# Interface changes in a helical minibinder against the phosphoesterase YjcG

A leucine in a loop of the bacterial phosphoesterase YjcG marks this binding site, surrounded by nonpolar side chains from an 89-residue, three-helix minibinder. All structures and binding effects described here are computed predictions rather than measurements.

Target sequence: MSEGHISPTVRPGQVYAGVVIRLPEPLGRELRDWRASFGDTQAGTVPAHITLMISARGKDWDELVAHVRDVVSGWEPFHVEINGTGTFRPLTPVVYLRIGRGFEECVRLHRELHGDAMHSASPFEFHPHVTLAHGTTEEDLDRAQAMLRTYRAGFMVDHIDLYEADEHGAWHVRDRIPFGAGAVGHRGGH

Starting binder sequence: SKELQREVDKFVKLAEKALKKIDKAFKKLFKYGDDEEGKEEREEEARKALKEYLDVMKDFNKFLDKNEDDLSDKEWDQYYDAKNALFYI

A model of the two together, with the target as the first chain:
């Protein structure tokens, strides 16, 4: 049984908060279907996304929301292009979709979310990506990497989703925070 | 206790050392991808670094099982941070 493939292992009673770019529909559904076809059991419960930050140990939710809102209030929408596949094997059993256009924006957003004084939980350099298959067989991972090797898609990013994950891996989006203090939501635009 | 905290600190340092090697290997895997030149060497470097980390975490886990009821919240947090490191790739 696959456990916790998309969330950290937590102590009982703790939750994790994720700060993510959720891929828009119908692209999100298309990639979820691909992920399921590669045997990834998380495909039905985790939407396609780019993870920007994981906040552990039950951080005050209102403080997290306020922080994310402050960061993204100065952001304008930006374009992201997905361009083919990569893998983190043999380090982890992951095949992912590579980010082309928008890569540097994801890196800057990640850095701003963590702030100058914030310690990143990750010991690794940030590599924005969209997980395509996780924790399946080597055959399924090879198939995922090959089948979408030339896959291309694009979308605009104009908001951030905040989700909460518990010790059972249940993922619940609690807040959606638009860029530019609601500017994207105006019919007049900015 | 101070003795338990010192032992946890030792495991954390060993895990951090292994994770730095993993990060070095990860950067090469990311930079060169599936480029056939040097591919087996990059993958072998990654496997060796991963084994070192997993060996440390195996011993760390045994230490925590032995001392389960005596560990502080800080020591548990240090353990879970180390255990979850690869999730953050």
């Amino acid at each position: 049984m696959s456990e916790g493939h998309i969330s950290p292992t937590v102590r009982p009673g703790q939750v994790y908060a994720g700060v993510v770019i959720r891929l828009p529909e119908p692209l999100g559904r298309e990639l979820r279907d691909w992920r399921a076809s590669f045997g990834d059991t998380q495909a039905g419960t985790v939407p396609a996304h780019i993870t920007l930050m994981i906040s552990a140990r039950g951080k005050d939710w209102d403080e997290l929301v306020a922080h994310v809102r402050d960061v993204v209030s100065g952001w304008e929408p930006f374009h992201v292009e997905i361009n083919g596949t990569g893998t983190f094997r043999p380090l982890t059993p992951v095949v992912y979709l590579r980010i082309g256009r928008g890569f540097e924006e994801c890196v800057r957003l990640h850095r701003e979310l963590h702030g100058d004084a914030m310690h990143s939980a990750s010991p690794f350099e940030f590599h924005p990506h969209v997980t395509l298959a996780h924790g399946t067989t080597e055959e399924d991972l090879d198939r995922a990497q090959a089948m979408l090797r030339t896959y291309r898609a694009g979308f605009m990013v104009d908001h951030i989703d905040l989700y909460e994950a518990d010790e059972h891996g249940a993922w619940h989006v609690r807040d959606r925070i638009p860029f530019g203090a609601g500017a994207v939501g105006h019919r007049g635009g900015h | 206790s101070k003795e338990l905290q010192r032992e946890v600190d030792k495991f954390v340092k060993l895990a951090e050392k292994a994770l730095k090697k993993i990060d070095k290997a990860f950067k090469k895997l990311f930079k060169y991808g599936d480029d056939e030149e040097g591919k087996e060497e990059r993958e072998e470097e990654a496997r060796k670094a991963l084994k070192e980390y997993l060996d440390v975490m195996k011993d760390f886990n045994k230490f925590l099982d032995k001392n389960e009821d005596d560990l502080s919240d800080k020591e548990w947090d240090q353990y879970y941070d180390a255990k979850n490191a690869l999730f953050y790739i």

That leucine, target Leu91, meets binder helices 1 and 2 and the binder's last residue, Ile89. Helix 1 also lies against target Phe88, Phe124 and His127, while helix 3 follows the target's N-terminal loop. Below, residues belong to the binder unless marked as the target's. Each design is compared with the parent sequence, meaning the best design up to that point.

## Helix 1 and the nonpolar patch

The design p.Lys27His + p.Arg47Ile is predicted to bind about as well as the parent sequence, which is retained. In helix 1, His27 hydrogen-bonds to target Glu125, against which the lysine rests. In helix 2, Ile47 touches target Pro90, as the arginine does. The new hydrogen bond brings no evident net benefit.

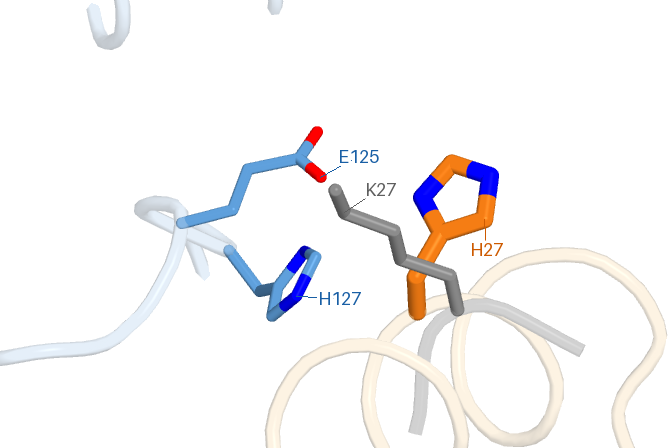
The p.Lys27His change beside target Glu125 and His127, with the old side chain gray, the new one orange and target residues blue. Only one of the repeated predictions is pictured each time, with dashes for its possible hydrogen bonds; the text counts only contacts that most of the models share.

With p.Phe26Leu + p.Leu86His, the modelled interface improves. Leu26 keeps the phenylalanine's contacts with target Phe88, Leu91 and His127 and adds target Phe124. In helix 3, His86 leaves target Phe124 to touch target Thr92 and hydrogen-bond to the backbone of target Leu91. Either a better fit of the smaller side chain at position 26 or the new polar contact could be responsible. Both changes are carried forward.

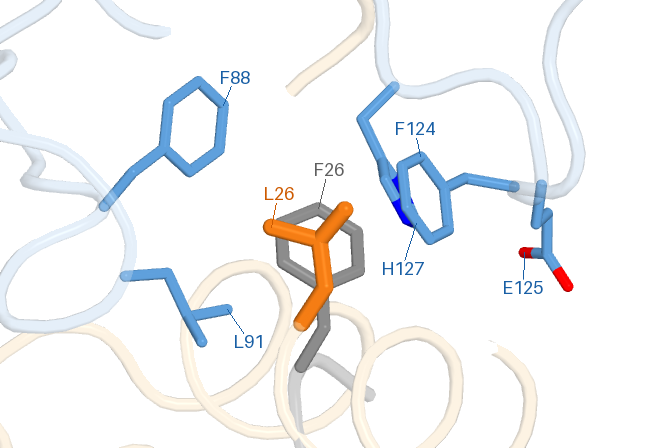
The p.Phe26Leu change among target Phe88, Leu91, Phe124 and His127.

The combination p.Leu19Trp + p.Phe30Met gives a poorer predicted binder and is dropped. Phe30 reaches target Phe88, Tyr96, Phe103 and His127, whereas Met30 retains only the histidine. Earlier in helix 1, Trp19 keeps target Phe124 but loses target Pro123. The binder also shifts, and Ile22, Asp23 and Leu26 part from target Phe124, suggesting a disturbance along much of the helix.

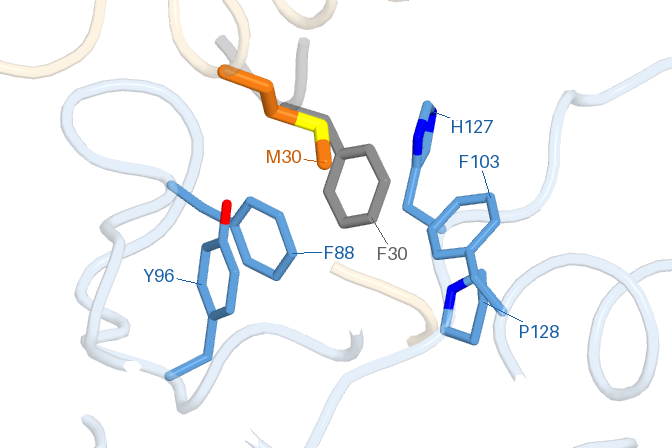
The p.Phe30Met change with target Phe88, Tyr96, Phe103 and His127.

For p.Asp23Leu + p.Ile89Thr, predicted binding is far weaker, and neither change is kept. In the parent sequence, Asp23 hydrogen-bonds to the backbone of target Glu125, and Ile89 sits against target Leu91, Thr92 and Phe124. A leucine side chain cannot make that bond, and threonine brings a hydroxyl to a largely nonpolar patch. Both explanations are tentative, because this design cannot be placed reliably on the target.

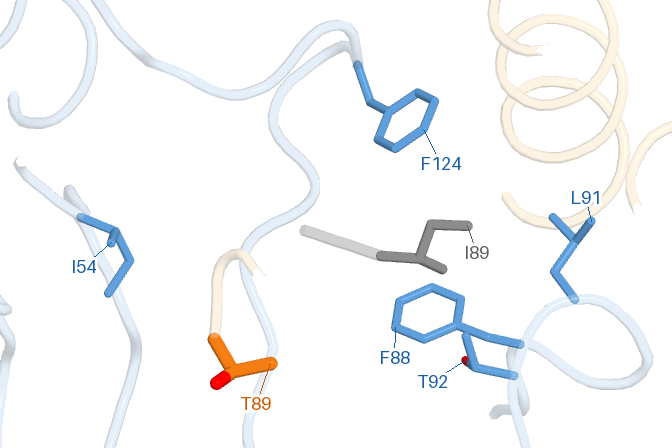
The p.Ile89Thr change laid onto the pose of the parent sequence, with target Phe88, Leu91, Thr92 and Phe124.

The design p.Phe30Ile + p.His86Leu is predicted to bind more tightly. Ile30 gives up target Tyr96 and Phe103 but keeps target Phe88 and His127, along with a backbone hydrogen bond to target Arg98. The restored Leu86 only grazes the target and lacks the histidine's hydrogen bond. These contacts do not readily explain the gain, although a compact, branched side chain may fit position 30 better. This design becomes the parent sequence.

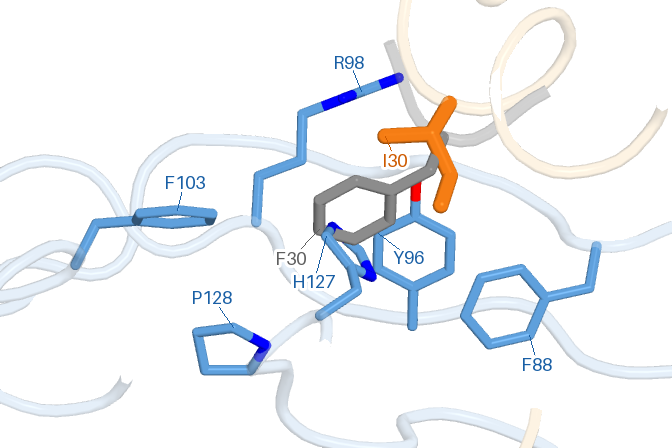
The p.Phe30Ile change near target Phe88, Tyr96, Arg98, Phe103 and His127.

## Helix 1 and the aromatic residues of helix 3

With p.Leu29Trp + p.Phe87Trp, the modelled interface deteriorates sharply, so the parent sequence stands. Position 29 in helix 1 trades target Leu91 for target Pro90, and the backbone bond from Ile30 to target Arg98 disappears. Trp87 preserves contacts with target Ser7, Pro8 and Ile54 and adds target Tyr16. The losses point toward excess bulk at position 29, though the two changes are not separated.

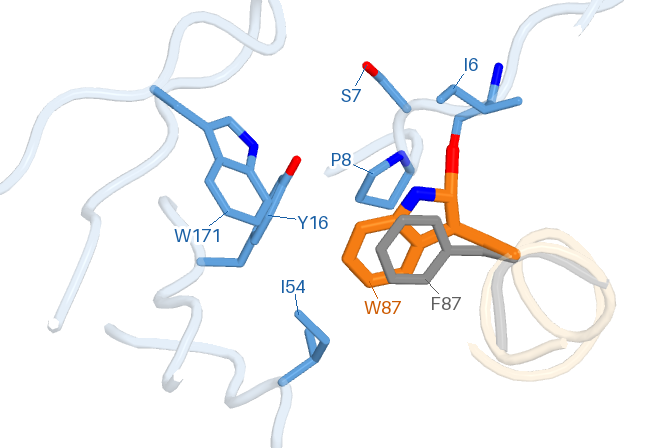
The p.Phe87Trp change beside target Ser7, Pro8, Tyr16 and Ile54.

The pair p.Leu26Trp + p.Trp76Gln is predicted to bind more weakly and is set aside. Trp26 gains a hydrogen bond to the backbone of target Glu125 but loses target Phe124. Nearby, Lys27 loses its salt bridge to target Glu125, and Ile30 loses target Phe88 and Arg98, as though the large ring crowds its neighbours. In helix 3, Gln76 still touches target Arg11.

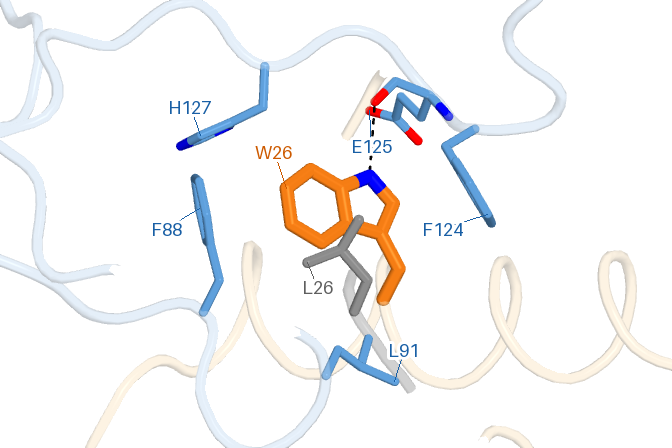
The p.Leu26Trp change among target Phe88, Leu91, Phe124, Glu125 and His127.

Introducing p.Leu19Asn + p.Phe87Tyr leaves predicted binding essentially unchanged, and the parent sequence stays. Asn19 lies against target Pro123 and Phe124 just as leucine does, so this position may not require a nonpolar residue. Tyr87 keeps target Ser7 and Pro8 while losing target Ile54.

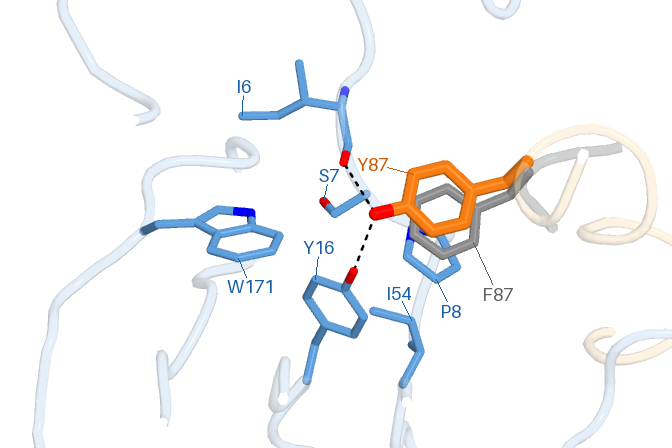
The p.Phe87Tyr change with target Ser7, Pro8 and Ile54.

The design p.Leu19Asn + p.Tyr88Trp is a comparable predicted binder and is not adopted. Asn19 again preserves the leucine's contacts. At the end of helix 3, Trp88 meets the same target residues as tyrosine (Ile54, Ala121 and Ser122), so the larger ring seems to find nothing further to hold.

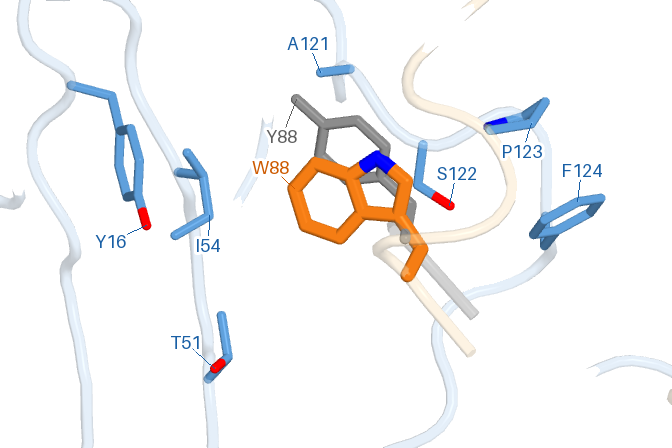
The p.Tyr88Trp change beside target Ile54, Ala121 and Ser122.

With p.Leu19Asn + p.Phe87Ala, the modelled interface holds about level, and the parent sequence is retained. Asn19 behaves as before, while Ala87 touches only target Pro8, giving up target Ser7 and Ile54. Removing the ring at no clear cost suggests that Phe87 contributes less than its contacts imply.

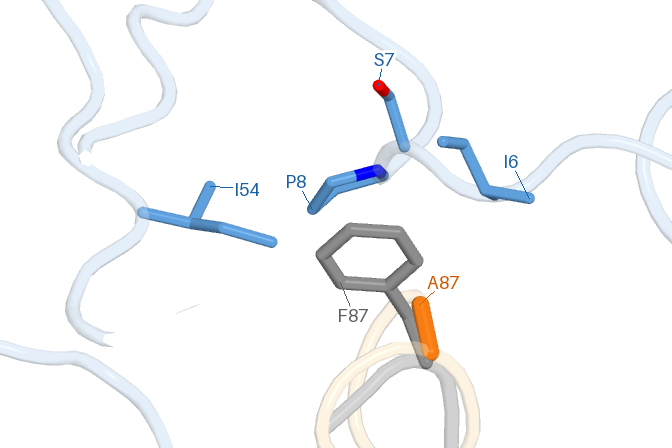
The p.Phe87Ala change near target Ile6, Ser7, Pro8 and Ile54.

## The nonpolar patch and its flanking arginines

The combination p.Leu19Lys + p.Ile30Ala makes a much poorer predicted binder and is discarded. Lys19 keeps target Pro123 and Phe124 and adds a hydrogen bond to the proline's backbone. Ala30 retains target His127 and the backbone bond to target Arg98 but no longer reaches target Phe88. Leu26 also loses target Phe124. Thinner nonpolar packing is a plausible cause, although the new charge at position 19 may contribute.

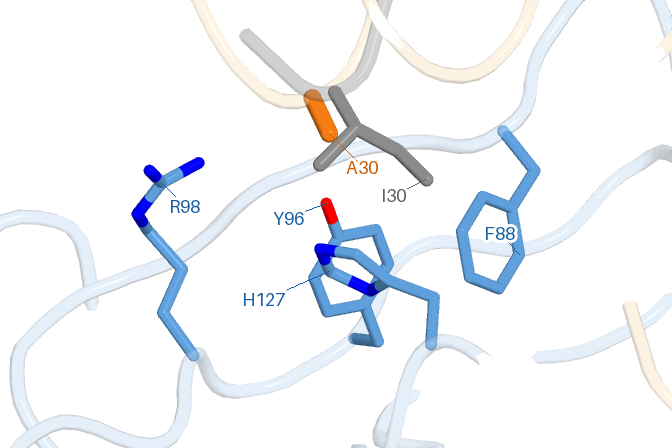
The p.Ile30Ala change with target Phe88, Tyr96, Arg98 and His127.

For p.Gly33Tyr + p.Tyr80Glu, predicted binding is about the same, and neither change is carried forward. In the loop after helix 1, Tyr33 rests on and hydrogen-bonds to target Arg98, which glycine scarcely reaches. In helix 3, Glu80 loses target Thr9 but forms a salt bridge with target Arg11 and a hydrogen bond to its backbone. These gains may be offset by the loss of hydrogen bonds from Ile30 to target Arg98 and from Asp34 to target Gln145.

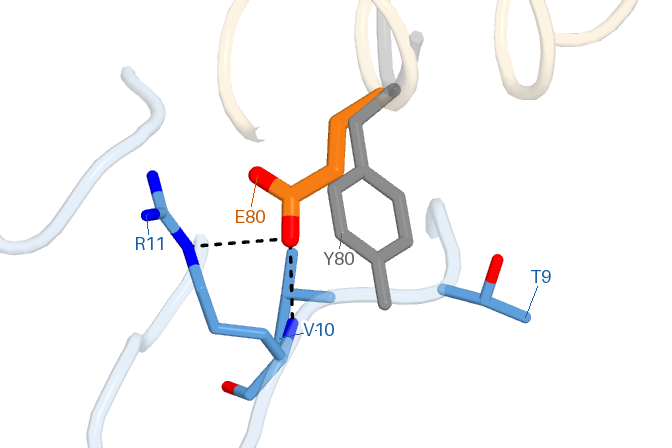
The p.Tyr80Glu change beside target Thr9, Val10 and Arg11.

The design p.Leu29Phe + p.Ile89Val is predicted to bind far more weakly and is dropped. Phe29 keeps target Leu91 and adds target Pro90, while its neighbour Ile30 loses target Phe88. The shorter Val89 retains target Phe88 and Phe124 but exchanges target Leu91 for target Thr92. Added bulk at position 29, reduced reach at position 89, or both may loosen the packing.

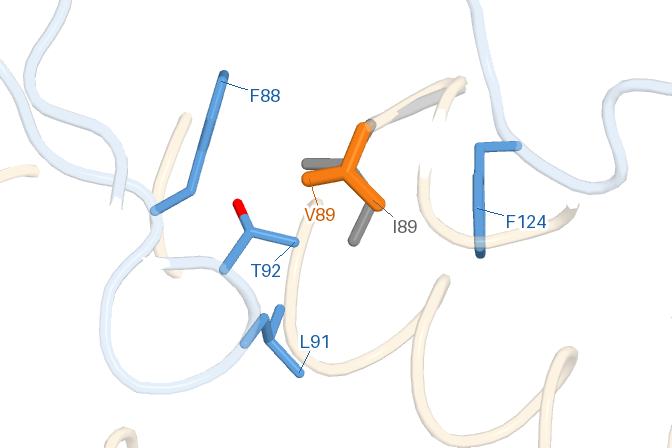
The p.Ile89Val change among target Phe88, Leu91, Thr92 and Phe124.

With p.Ile30Gln + p.Leu50Val, the modelled interface deteriorates greatly, leaving the parent sequence in place. Gln30 hydrogen-bonds to target His127 but loses target Phe88 and the backbone bond to target Arg98. In helix 2, Val50 still touches target Leu91. A polar amide appears a poor substitute for isoleucine here, though the shortening at position 50 could also matter.

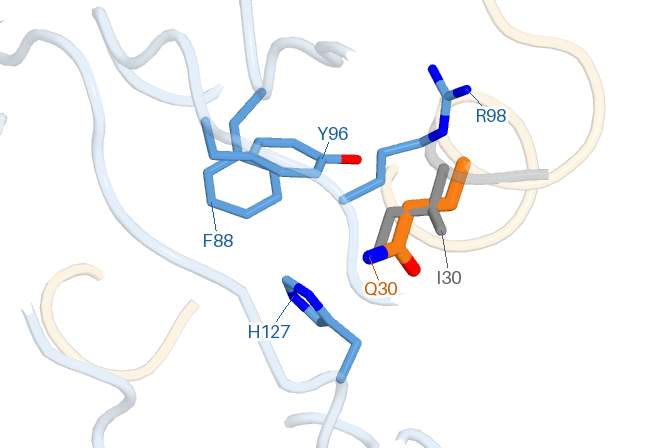
The p.Ile30Gln change near target Phe88, Tyr96, Arg98 and His127.

The pair p.Ile22Leu + p.Asp73Gln yields a poorer predicted binder and is not kept. Leu22 meets target Leu91 and Phe124 as isoleucine does, but nearby Leu19 loses target Phe124. In helix 3, the neutral Gln73 forfeits the aspartate's salt bridge and only brushes target Arg11. The cost could come from the altered branching or the missing charge.

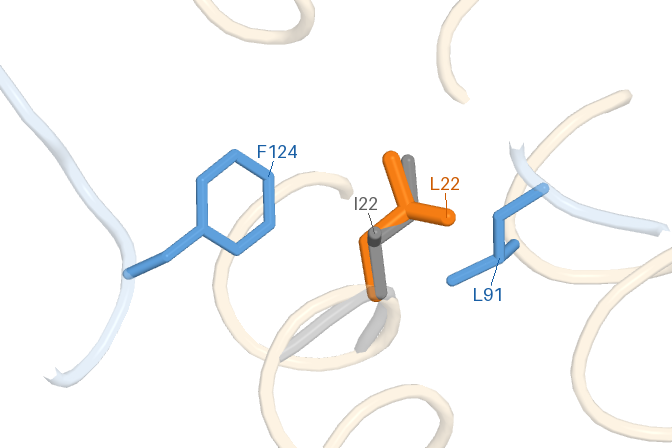
The p.Ile22Leu change with target Leu91 and Phe124.

## The interface as a whole

The best design overall is the one produced by p.Phe30Ile + p.His86Leu. Because position 86 returns to leucine, it differs from the start only by p.Phe26Leu + p.Phe30Ile. It is a far better predicted binder than the start, and its interface is modelled with confidence.

Final binder sequence: SKELQREVDKFVKLAEKALKKIDKALKKLIKYGDDEEGKEEREEEARKALKEYLDVMKDFNKFLDKNEDDLSDKEWDQYYDAKNALFYI

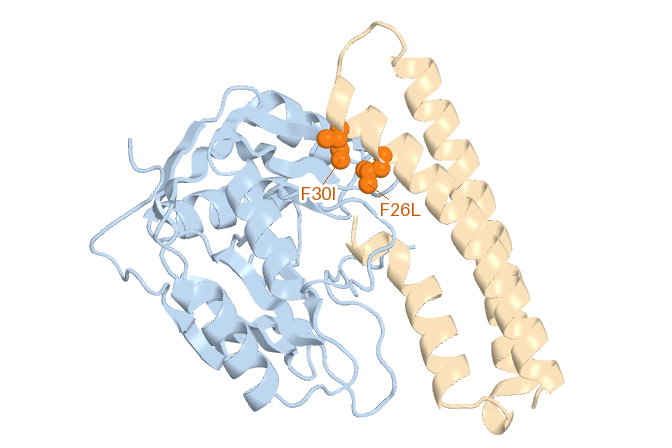
The final complex, with the target pale blue, the binder pale orange and the side chains that differ from the start as orange spheres.

The predictions favor medium-sized aliphatic side chains over target Phe88, Leu91 and Phe124. Leu26 and Ile30, taken together, have the most direct support, and Ile22, Leu29, Leu50 and Ile89 complete this surface. Around it, the favored design keeps Asp23 and Lys27 beside target Glu125, and the acidic Asp73 and Asp77 beside target Arg11. There is more latitude elsewhere, with asparagine tolerated at position 19, tyrosine or alanine at 87, and tryptophan at 88.

What to avoid is inferred from paired changes. The poorer predicted binders include those with tryptophan at position 19 or 26, an aromatic ring at 29, methionine, alanine or glutamine at 30, a smaller residue at 89, or no aspartate at 23 or 73. Above all, the predictions favor a close nonpolar fit around target Leu91 and Phe88 over larger rings or additional hydrogen bonds.